# A nanobody against a DUF1579 protein

A proline flanked by glycines marks the binding site on this DUF1579 domain-containing protein from Alphaproteobacteria. Its ring offers a small nonpolar surface, and the site continues across strands bearing tyrosines and glutamines. All structures and effects on binding described here are computed by a predictive model, not measured.

Target sequence: MLMTLTLIAALQTAPVAPPAPIDCSDPDHRAFDFWLGDWDVRQTGSEAVVAHSVISSTAGGCAIEEDYRQTVGPGGAPLTYHGVSFSVFDARRGEVWRQFYIDSGGGVTVFEGGVGDGAMVLVASGQPGAMQRMTVAAQADGSVRQQGESSTDGGATWTPGYDFTYRRR

Starting nanobody (VHH): QVQLQESGGGLVQAGGSLRLSCAASGFPFSFYWDGWYRQAPGKEREFVAWIDNGGSTKYADSVKGRFTISRDNAKNTVYLQMNSLKPEDTAVYYCARLEFIRYMLDPYWGQGTQVTVSS

Predicted structure:
Amino acid sequence: MLMTLTLIAALQTAPVAPPAPIDCSDPDHRAFDFWLGDWDVRQTGSEAVVAHSVISSTAGGCAIEEDYRQTVGPGGAPLTYHGVSFSVFDARRGEVWRQFYIDSGGGVTVFEGGVGDGAMVLVASGQPGAMQRMTVAAQADGSVRQQGESSTDGGATWTPGYDFTYRRR
Amino acid sequence: QVQLQESGGGLVQAGGSLRLSCAASGFPFSFYWDGWYRQAPGKEREFVAWIDNGGSTKYADSVKGRFTISRDNAKNTVYLQMNSLKPEDTAVYYCARLEFIRYMLDPYWGQGTQVTVSS
Repeated sequence: MLMTLTLIAALQTAPVAPPAPIDCSDPDHRAFDFWLGDWDVRQTGSEAVVAHSVISSTAGGCAIEEDYRQTVGPGGAPLTYHGVSFSVFDARRGEVWRQFYIDSGGGVTVFEGGVGDGAMVLVASGQPGAMQRMTVAAQADGSVRQQGESSTDGGATWTPGYDFTYRRR
Repeated sequence: QVQLQESGGGLVQAGGSLRLSCAASGFPFSFYWDGWYRQAPGKEREFVAWIDNGGSTKYADSVKGRFTISRDNAKNTVYLQMNSLKPEDTAVYYCARLEFIRYMLDPYWGQGTQVTVSS
């Protein structure tokens, strides 16, 4: 008769070792570099500049910062709007891109996502079923197209919100 | 489902006053600002006023000193107090909300309320 003895102590956790240093020069951290630049921002299909955006590398190359300033709002309304963000590839917690976005209205939005098919796709969630999706894509002419969408049904359907083209100054 | 519902329009004599209301419901995210726009027959929709979620306001030059935008956050309602009304203020007035979606040029729109100012 074979007696099976299960060793309970075999699952003892070891002390947590310090994390290995992250190499922010690797391809995963560079996947959003196409967004770096000093940009005039237009509604796609229009020549009218509505905003200016400066997107730079910071934190030793580990983060991408946007400084976005919009002066033209809906229907040509004058606007004083300032948004700032940091985008980072979170190699230690899920290997996903995260963006922390804050604006002059006191709004705080946290996006998660990644690069697929030549585009950064970032999603934020709010109340149950409420989502925002942002798609940032390099264009063949050197511009960057950024599109925003919202959902009220958990991402089953999406409503277009904005469609901008970033062109280098 | 998001909704903006205007009320308070009507017919008024020149020099009179009206107060427009816009009740917002079903918005799942924070808003950046609420605004009023107007469209007279044969003209493009034009900006009238906005109020942001911090209480800062802006007005078109044509309405400064006569119109006041305000907001009741508890009722999720924005108001436009229109004083010293003129015949050129005659238009359909639209409520608009720019939700938290950054870089937005395309707000949500109400259905509009008619304001008619007789001379």

Numbering is sequential along each chain and follows no antibody scheme. The proline is target Pro74, initially touched by binder Trp33, Tyr37 and Pro107. CDR1 reaches target Ala130 to Gln132, while CDR3 lies over target Tyr68, Tyr101 and Tyr162. Each mutant is built on and compared with the current lead, the best design so far.

## CDR3 and the target's aromatic strands

The first change is Met104Gly, at a CDR3 methionine that rests on target Gly161. It is predicted to be highly advantageous, and the mutant becomes the current lead. The glycine only grazes the target, but the pose shifts. Binder Trp33 gains target Leu79, binder Phe100 gains target Ser150, and binder Gly54 forms a backbone hydrogen bond with target Gly105, while binder Tyr32 and Ile101 give up some earlier contacts. Removing the long side chain probably lets the loop settle differently against the strands.

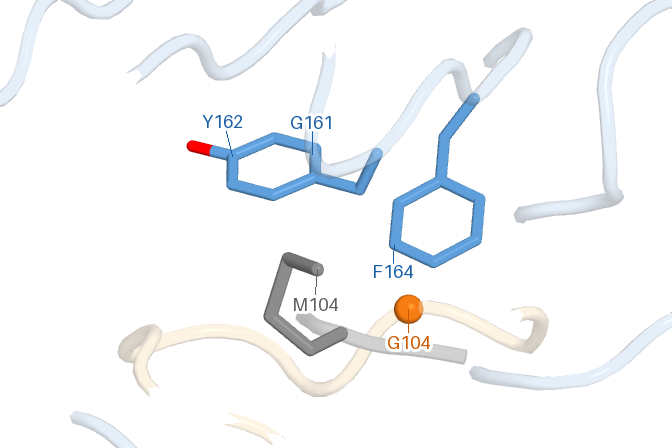
Met104Gly near target Gly161, Tyr162 and Phe164, with the old side chain gray, the new residue orange and target residues blue. The close-ups each come from a single predicted structure, whose polar contacts are dashed; a bond that most other predictions lack is treated as absent in the text.

Ile101Gln, Arg102Pro and Pro107Phe come together. In the current lead, the isoleucine touches target Tyr101 and Phe111, the arginine forms a salt bridge with target Glu66, and the proline lies against target Pro74. The mutant is far inferior by the score. The model cannot place it reliably, so no contacts show which change is responsible.

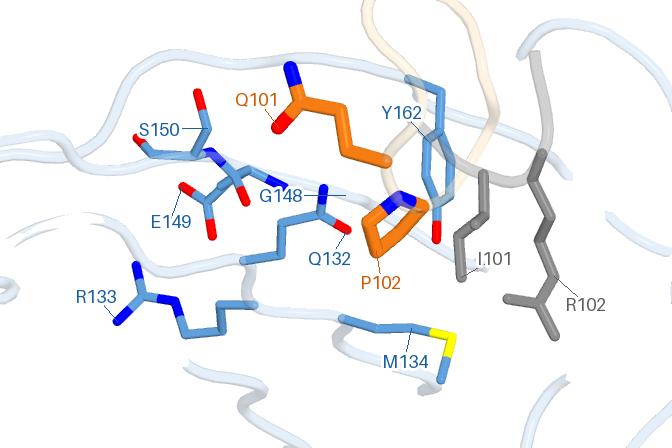
Arg102Pro and Ile101Gln, overlaid on the lead's pose near target Gln132, Met134 and Tyr162.

Another mutant combines Gly54Val, Glu99Thr and Arg102Gly. Binder Gly54 supplies the backbone bond to target Gly105, the glutamate brushes target Gln132 and Ser150, and the arginine lies among target Tyr68, Tyr101 and Tyr162. A much weaker binder is expected, and no dependable pose emerges. Valine may strain the CDR2 turn, or an extra glycine may loosen CDR3, but the effects cannot be separated.

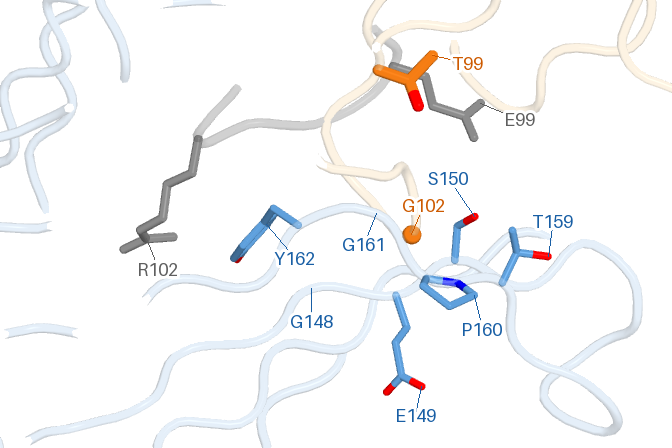
Arg102Gly and Glu99Thr, overlaid on the lead's pose near target Glu149, Ser150 and Tyr162.

Pro28Leu, Ile101Thr and Arg102Trp replace a CDR1 proline touching target Ala130 and Thr152, along with the CDR3 pair on target Tyr101. The set is predicted to be severely damaging. Its placement is uncertain, so a poor fit of the bulky tryptophan is only one possibility, alongside lost packing at the other positions.

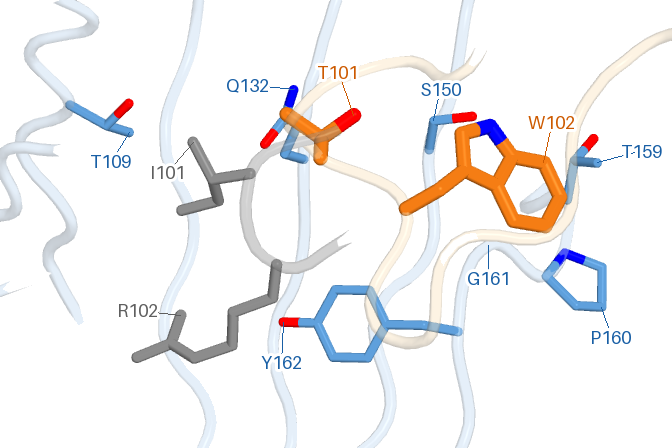
Arg102Trp and Ile101Thr, overlaid on the lead's pose near target Thr109, Gln132 and Tyr162.

## The flanks around target Leu79 and Ser150

Trp50Gln, Leu98Ser and Phe100Tyr each make a hydrophobic position more polar. The tryptophan hydrogen-bonds to the backbone of target Pro78 and leans on target Leu79. The leucine meets target Pro74, and the phenylalanine covers a patch including target Gln132, Ser150 and Tyr162. By the score, this mutant is greatly inferior. It has no trustworthy pose, and a loss of nonpolar packing is a plausible cause.

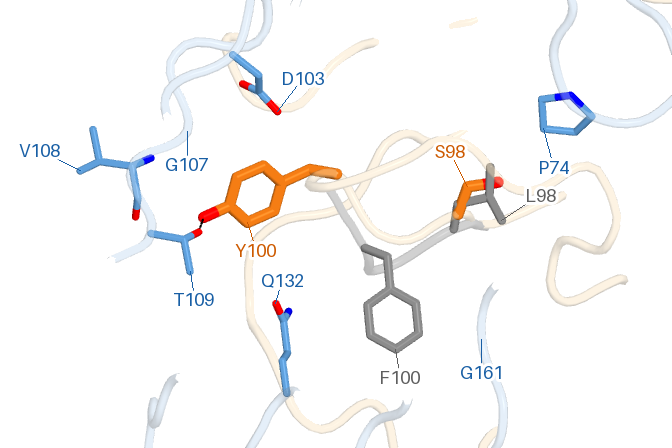
Phe100Tyr and Leu98Ser with target Pro74, Gln132 and Gly161.

Pro28Ile, Asn53Gln and Glu99Asn span all three CDRs. They alter the proline on target Ala130, an asparagine bonded to the backbone of target Gly105, and the glutamate near target Ser150. The mutant is expected to be a far weaker binder, and its position is unresolved. Glutamine's extra length could misalign the hydrogen bond, though either companion change could matter as much.

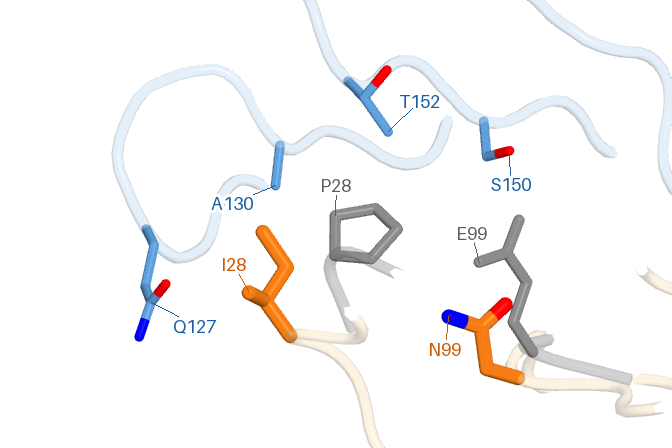
Pro28Ile and Glu99Asn with target Gln127, Ala130, Ser150 and Thr152.

Glu99Lys, made alone, reverses the charge of a residue that only skims target Gln132 and Ser150. It is predicted to be very damaging, leaving no reliable pose. Such light contacts do not explain the result. The glutamate may instead help to hold the shape of CDR3.

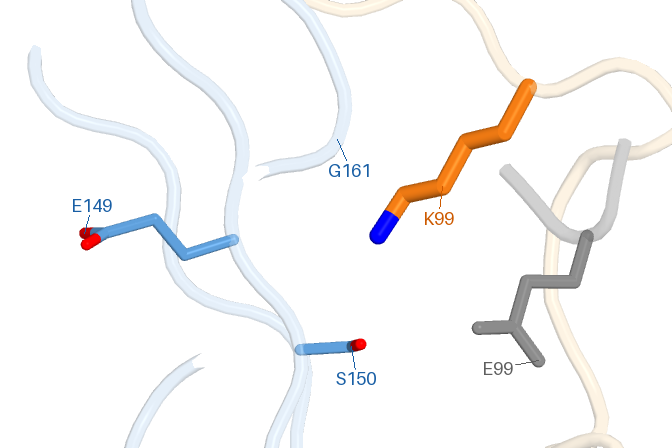
Glu99Lys, overlaid on the lead's pose near target Glu149, Ser150 and Gly161.

Tyr103Phe removes the hydroxyl from a binder residue that lies on target Leu79 and Tyr81 and bonds through its backbone to target Gln70. The mutant is markedly inferior by the score. Phenylalanine keeps those contacts, yet hydrogen bonds vanish between binder Gly54 and target Gly105, and between binder Arg102 and target Gln146. The hydroxyl may therefore support the pose indirectly.

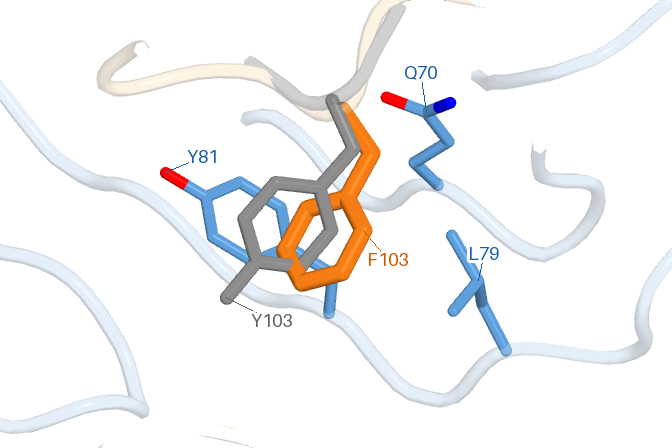
Tyr103Phe with target Gln70, Leu79 and Tyr81.

Pro28Thr is a single change at the CDR1 contact with target Ala130 and Thr152. A much weaker binder is expected, and the model settles on no clear arrangement. Proline probably fixes the local backbone while offering a compact nonpolar surface, which would also fit the mutants carrying leucine or isoleucine here.

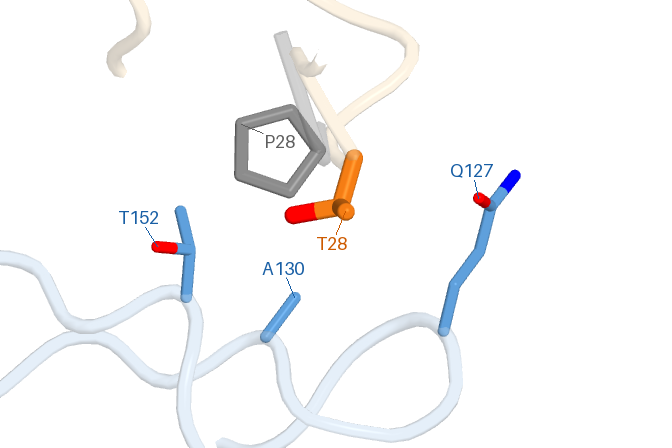
Pro28Thr with target Gln127, Ala130 and Thr152.

## CDR3 from target Tyr162 to Pro74

Arg102Tyr, Gly104Leu and Tyr108Arg replace the partner of target Glu66, the glycine near target Gly161, and a tyrosine that just reaches target Thr159. The combination is predicted to be strongly damaging. New contacts do form: the tyrosine hydrogen-bonds to target Glu66, the leucine meets target Leu79 and Tyr81, and the arginine bonds to target Ser150. However, binder Gly54 loses its bond to target Gly105. A side chain at binder position 104 may disturb the seating that glycine allows, although that change is not isolated here.

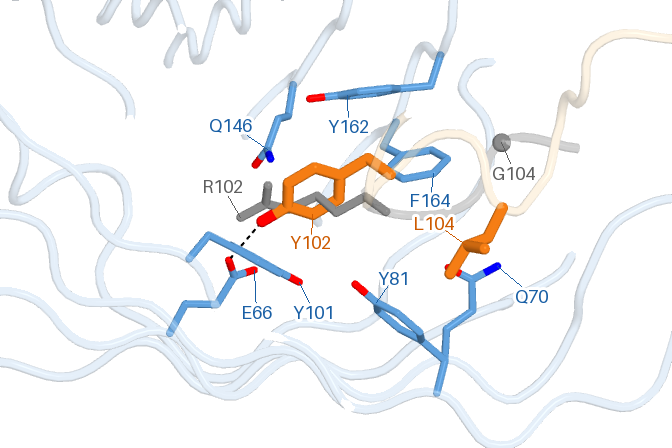
Arg102Tyr and Gly104Leu with target Glu66, Tyr81, Tyr101 and Tyr162.

Pro107Leu puts a larger hydrophobic residue at a contact with target Pro74. The mutant is far inferior by the score and cannot be placed with confidence. Hydrophobicity alone seems insufficient here, and proline's size or backbone restraint probably matters.

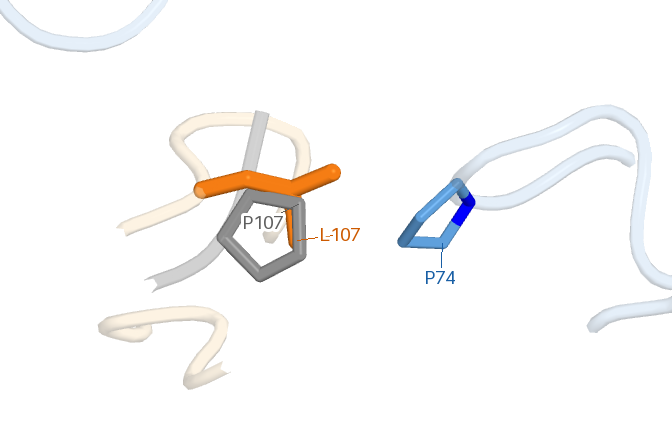
Pro107Leu with target Pro74.

Ile101Leu, Asp106Gly and Pro107Gly alter the isoleucine on target Tyr101 and Phe111, an aspartate glancing off target Gln43, and the same proline. They are predicted to be very damaging, and the pose is left undefined. Adjacent glycines could make CDR3 too flexible, though the leucine may also contribute.

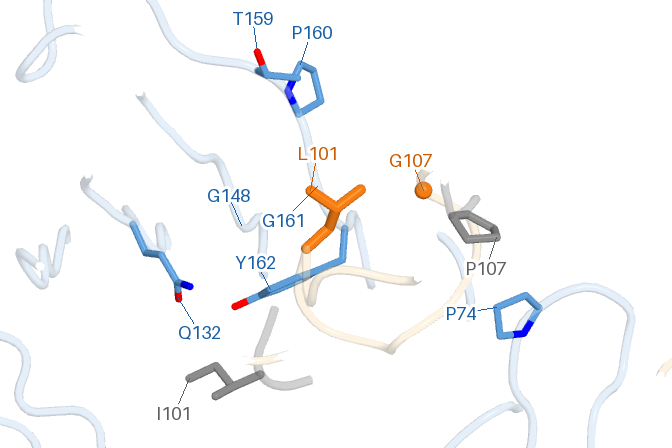
Ile101Leu and Pro107Gly, overlaid on the lead's pose near target Pro74, Gln132 and Tyr162.

## The outer contacts and the CDR3 core

Phe31Tyr, Lys58Glu and Arg102Pro change a CDR1 ring on target Gly107, a CDR2 lysine on target Pro78, and the arginine paired with target Glu66. The mutant is expected to be a stronger binder and becomes the current lead, carrying all three changes forward. The tyrosine hydrogen-bonds to target Asp103 and lies against target Gly105 and Gly107. The glutamate hardly reaches target Pro78, and the proline sits against target Tyr68 and Tyr162.

The new hydrogen bond and a stiffer CDR3 may both help, but no change can be credited alone. The salt bridge appears dispensable in this setting, so Arg102Pro need not be what harms the earlier mutant containing it.

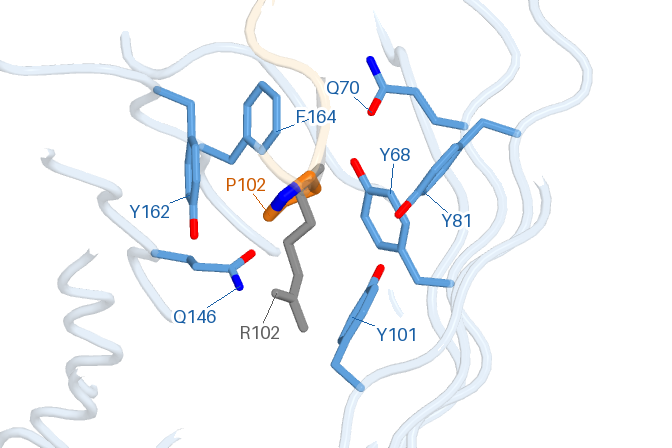
Arg102Pro with target Tyr68, Tyr101, Gln146 and Tyr162.

Pro107Phe now appears alone, replacing the proline against target Pro74 with an aromatic ring. It is predicted to be severely damaging, with no credible pose. As with leucine, the likely cause is added bulk or lost backbone restraint. This change could be enough to explain the earlier result with Ile101Gln and Arg102Pro.

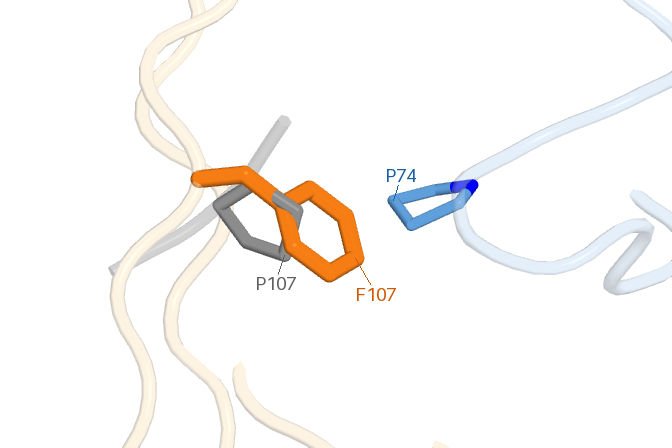
Pro107Phe, overlaid on the lead's pose near target Pro74.

Glu58Tyr, Tyr103Thr and Leu105Phe replace the glutamate near target Pro78, the tyrosine on target Leu79 and Tyr81, and a leucine touching target Gln43 and Gly73. The mutant is inferior by the score. The new tyrosine reaches target Leu79 and Thr80, and the phenylalanine adds contacts including target Val50 and Phe164. The threonine keeps only target Tyr81, while binder Phe29 leaves target Met131 and Gln132 and binder Trp33 leaves target Pro74. The added contacts apparently do not make up for those displaced.

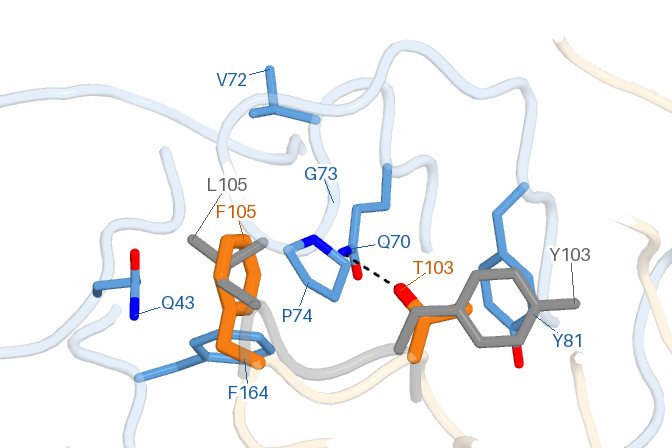
Leu105Phe and Tyr103Thr with target Gln43, Gln70, Pro74, Tyr81 and Phe164.

Phe29Trp, Phe100Trp and Tyr103Ser enlarge the rings on target Met131 and Ser150, respectively, and remove the ring on target Leu79. A weaker binder is expected. Binder Trp29 keeps the same partners, but binder Trp100 retains only target Gln132 and Tyr162, and the serine loses target Leu79. Although binder Tyr32 gains contacts around target Thr80, binder Tyr31 loses its bond to target Asp103. Reduced CDR3 packing and that lost bond may share responsibility.

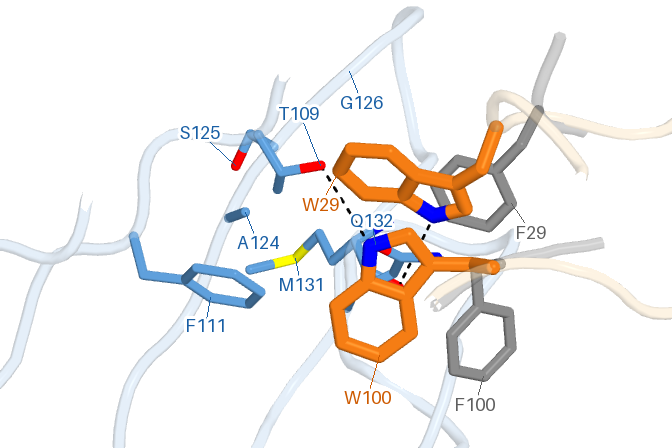
Phe100Trp and Phe29Trp with target Thr109, Phe111, Met131 and Gln132.

## The whole interface

The best design overall carries Phe31Tyr, Lys58Glu, Arg102Pro and Met104Gly. It is far superior to the start by the score, and its interface is predicted with confidence.

Final sequence: QVQLQESGGGLVQAGGSLRLSCAASGFPFSYYWDGWYRQAPGKEREFVAWIDNGGSTEYADSVKGRFTISRDNAKNTVYLQMNSLKPEDTAVYYCARLEFIPYGLDPYWGQGTQVTVSS

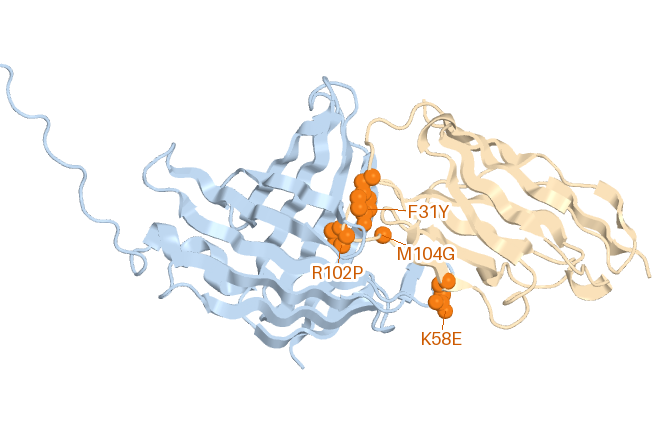
The final complex, with the target pale blue, the binder pale orange and side chains that differ from the start as orange spheres.

The predictions favor a binder that surrounds target Pro74 to Leu79 with aromatic and nonpolar side chains, here binder Trp33, Tyr37, Phe47, Trp50, Leu98 and Pro107. Around target Asp103 and Gly105, they favor hydrogen bonds from binder Tyr31, Asn53 and Gly54. Binder Pro28 and Phe29 cover the patch at target Ala130. Over the target's aromatic strands, the preferred CDR3 presents Phe100, Ile101, Pro102 and Tyr103, followed by glycine at 104.

The clearest evidence comes from single changes, which favor that glycine and argue against replacing binder Pro28 or Pro107, reversing the charge of binder Glu99, or removing the hydroxyl of binder Tyr103. Combined changes argue more tentatively against larger rings and further glycines in CDR3. On this target, extra local contacts are not predicted to pay when they cost established packing or hydrogen bonds elsewhere.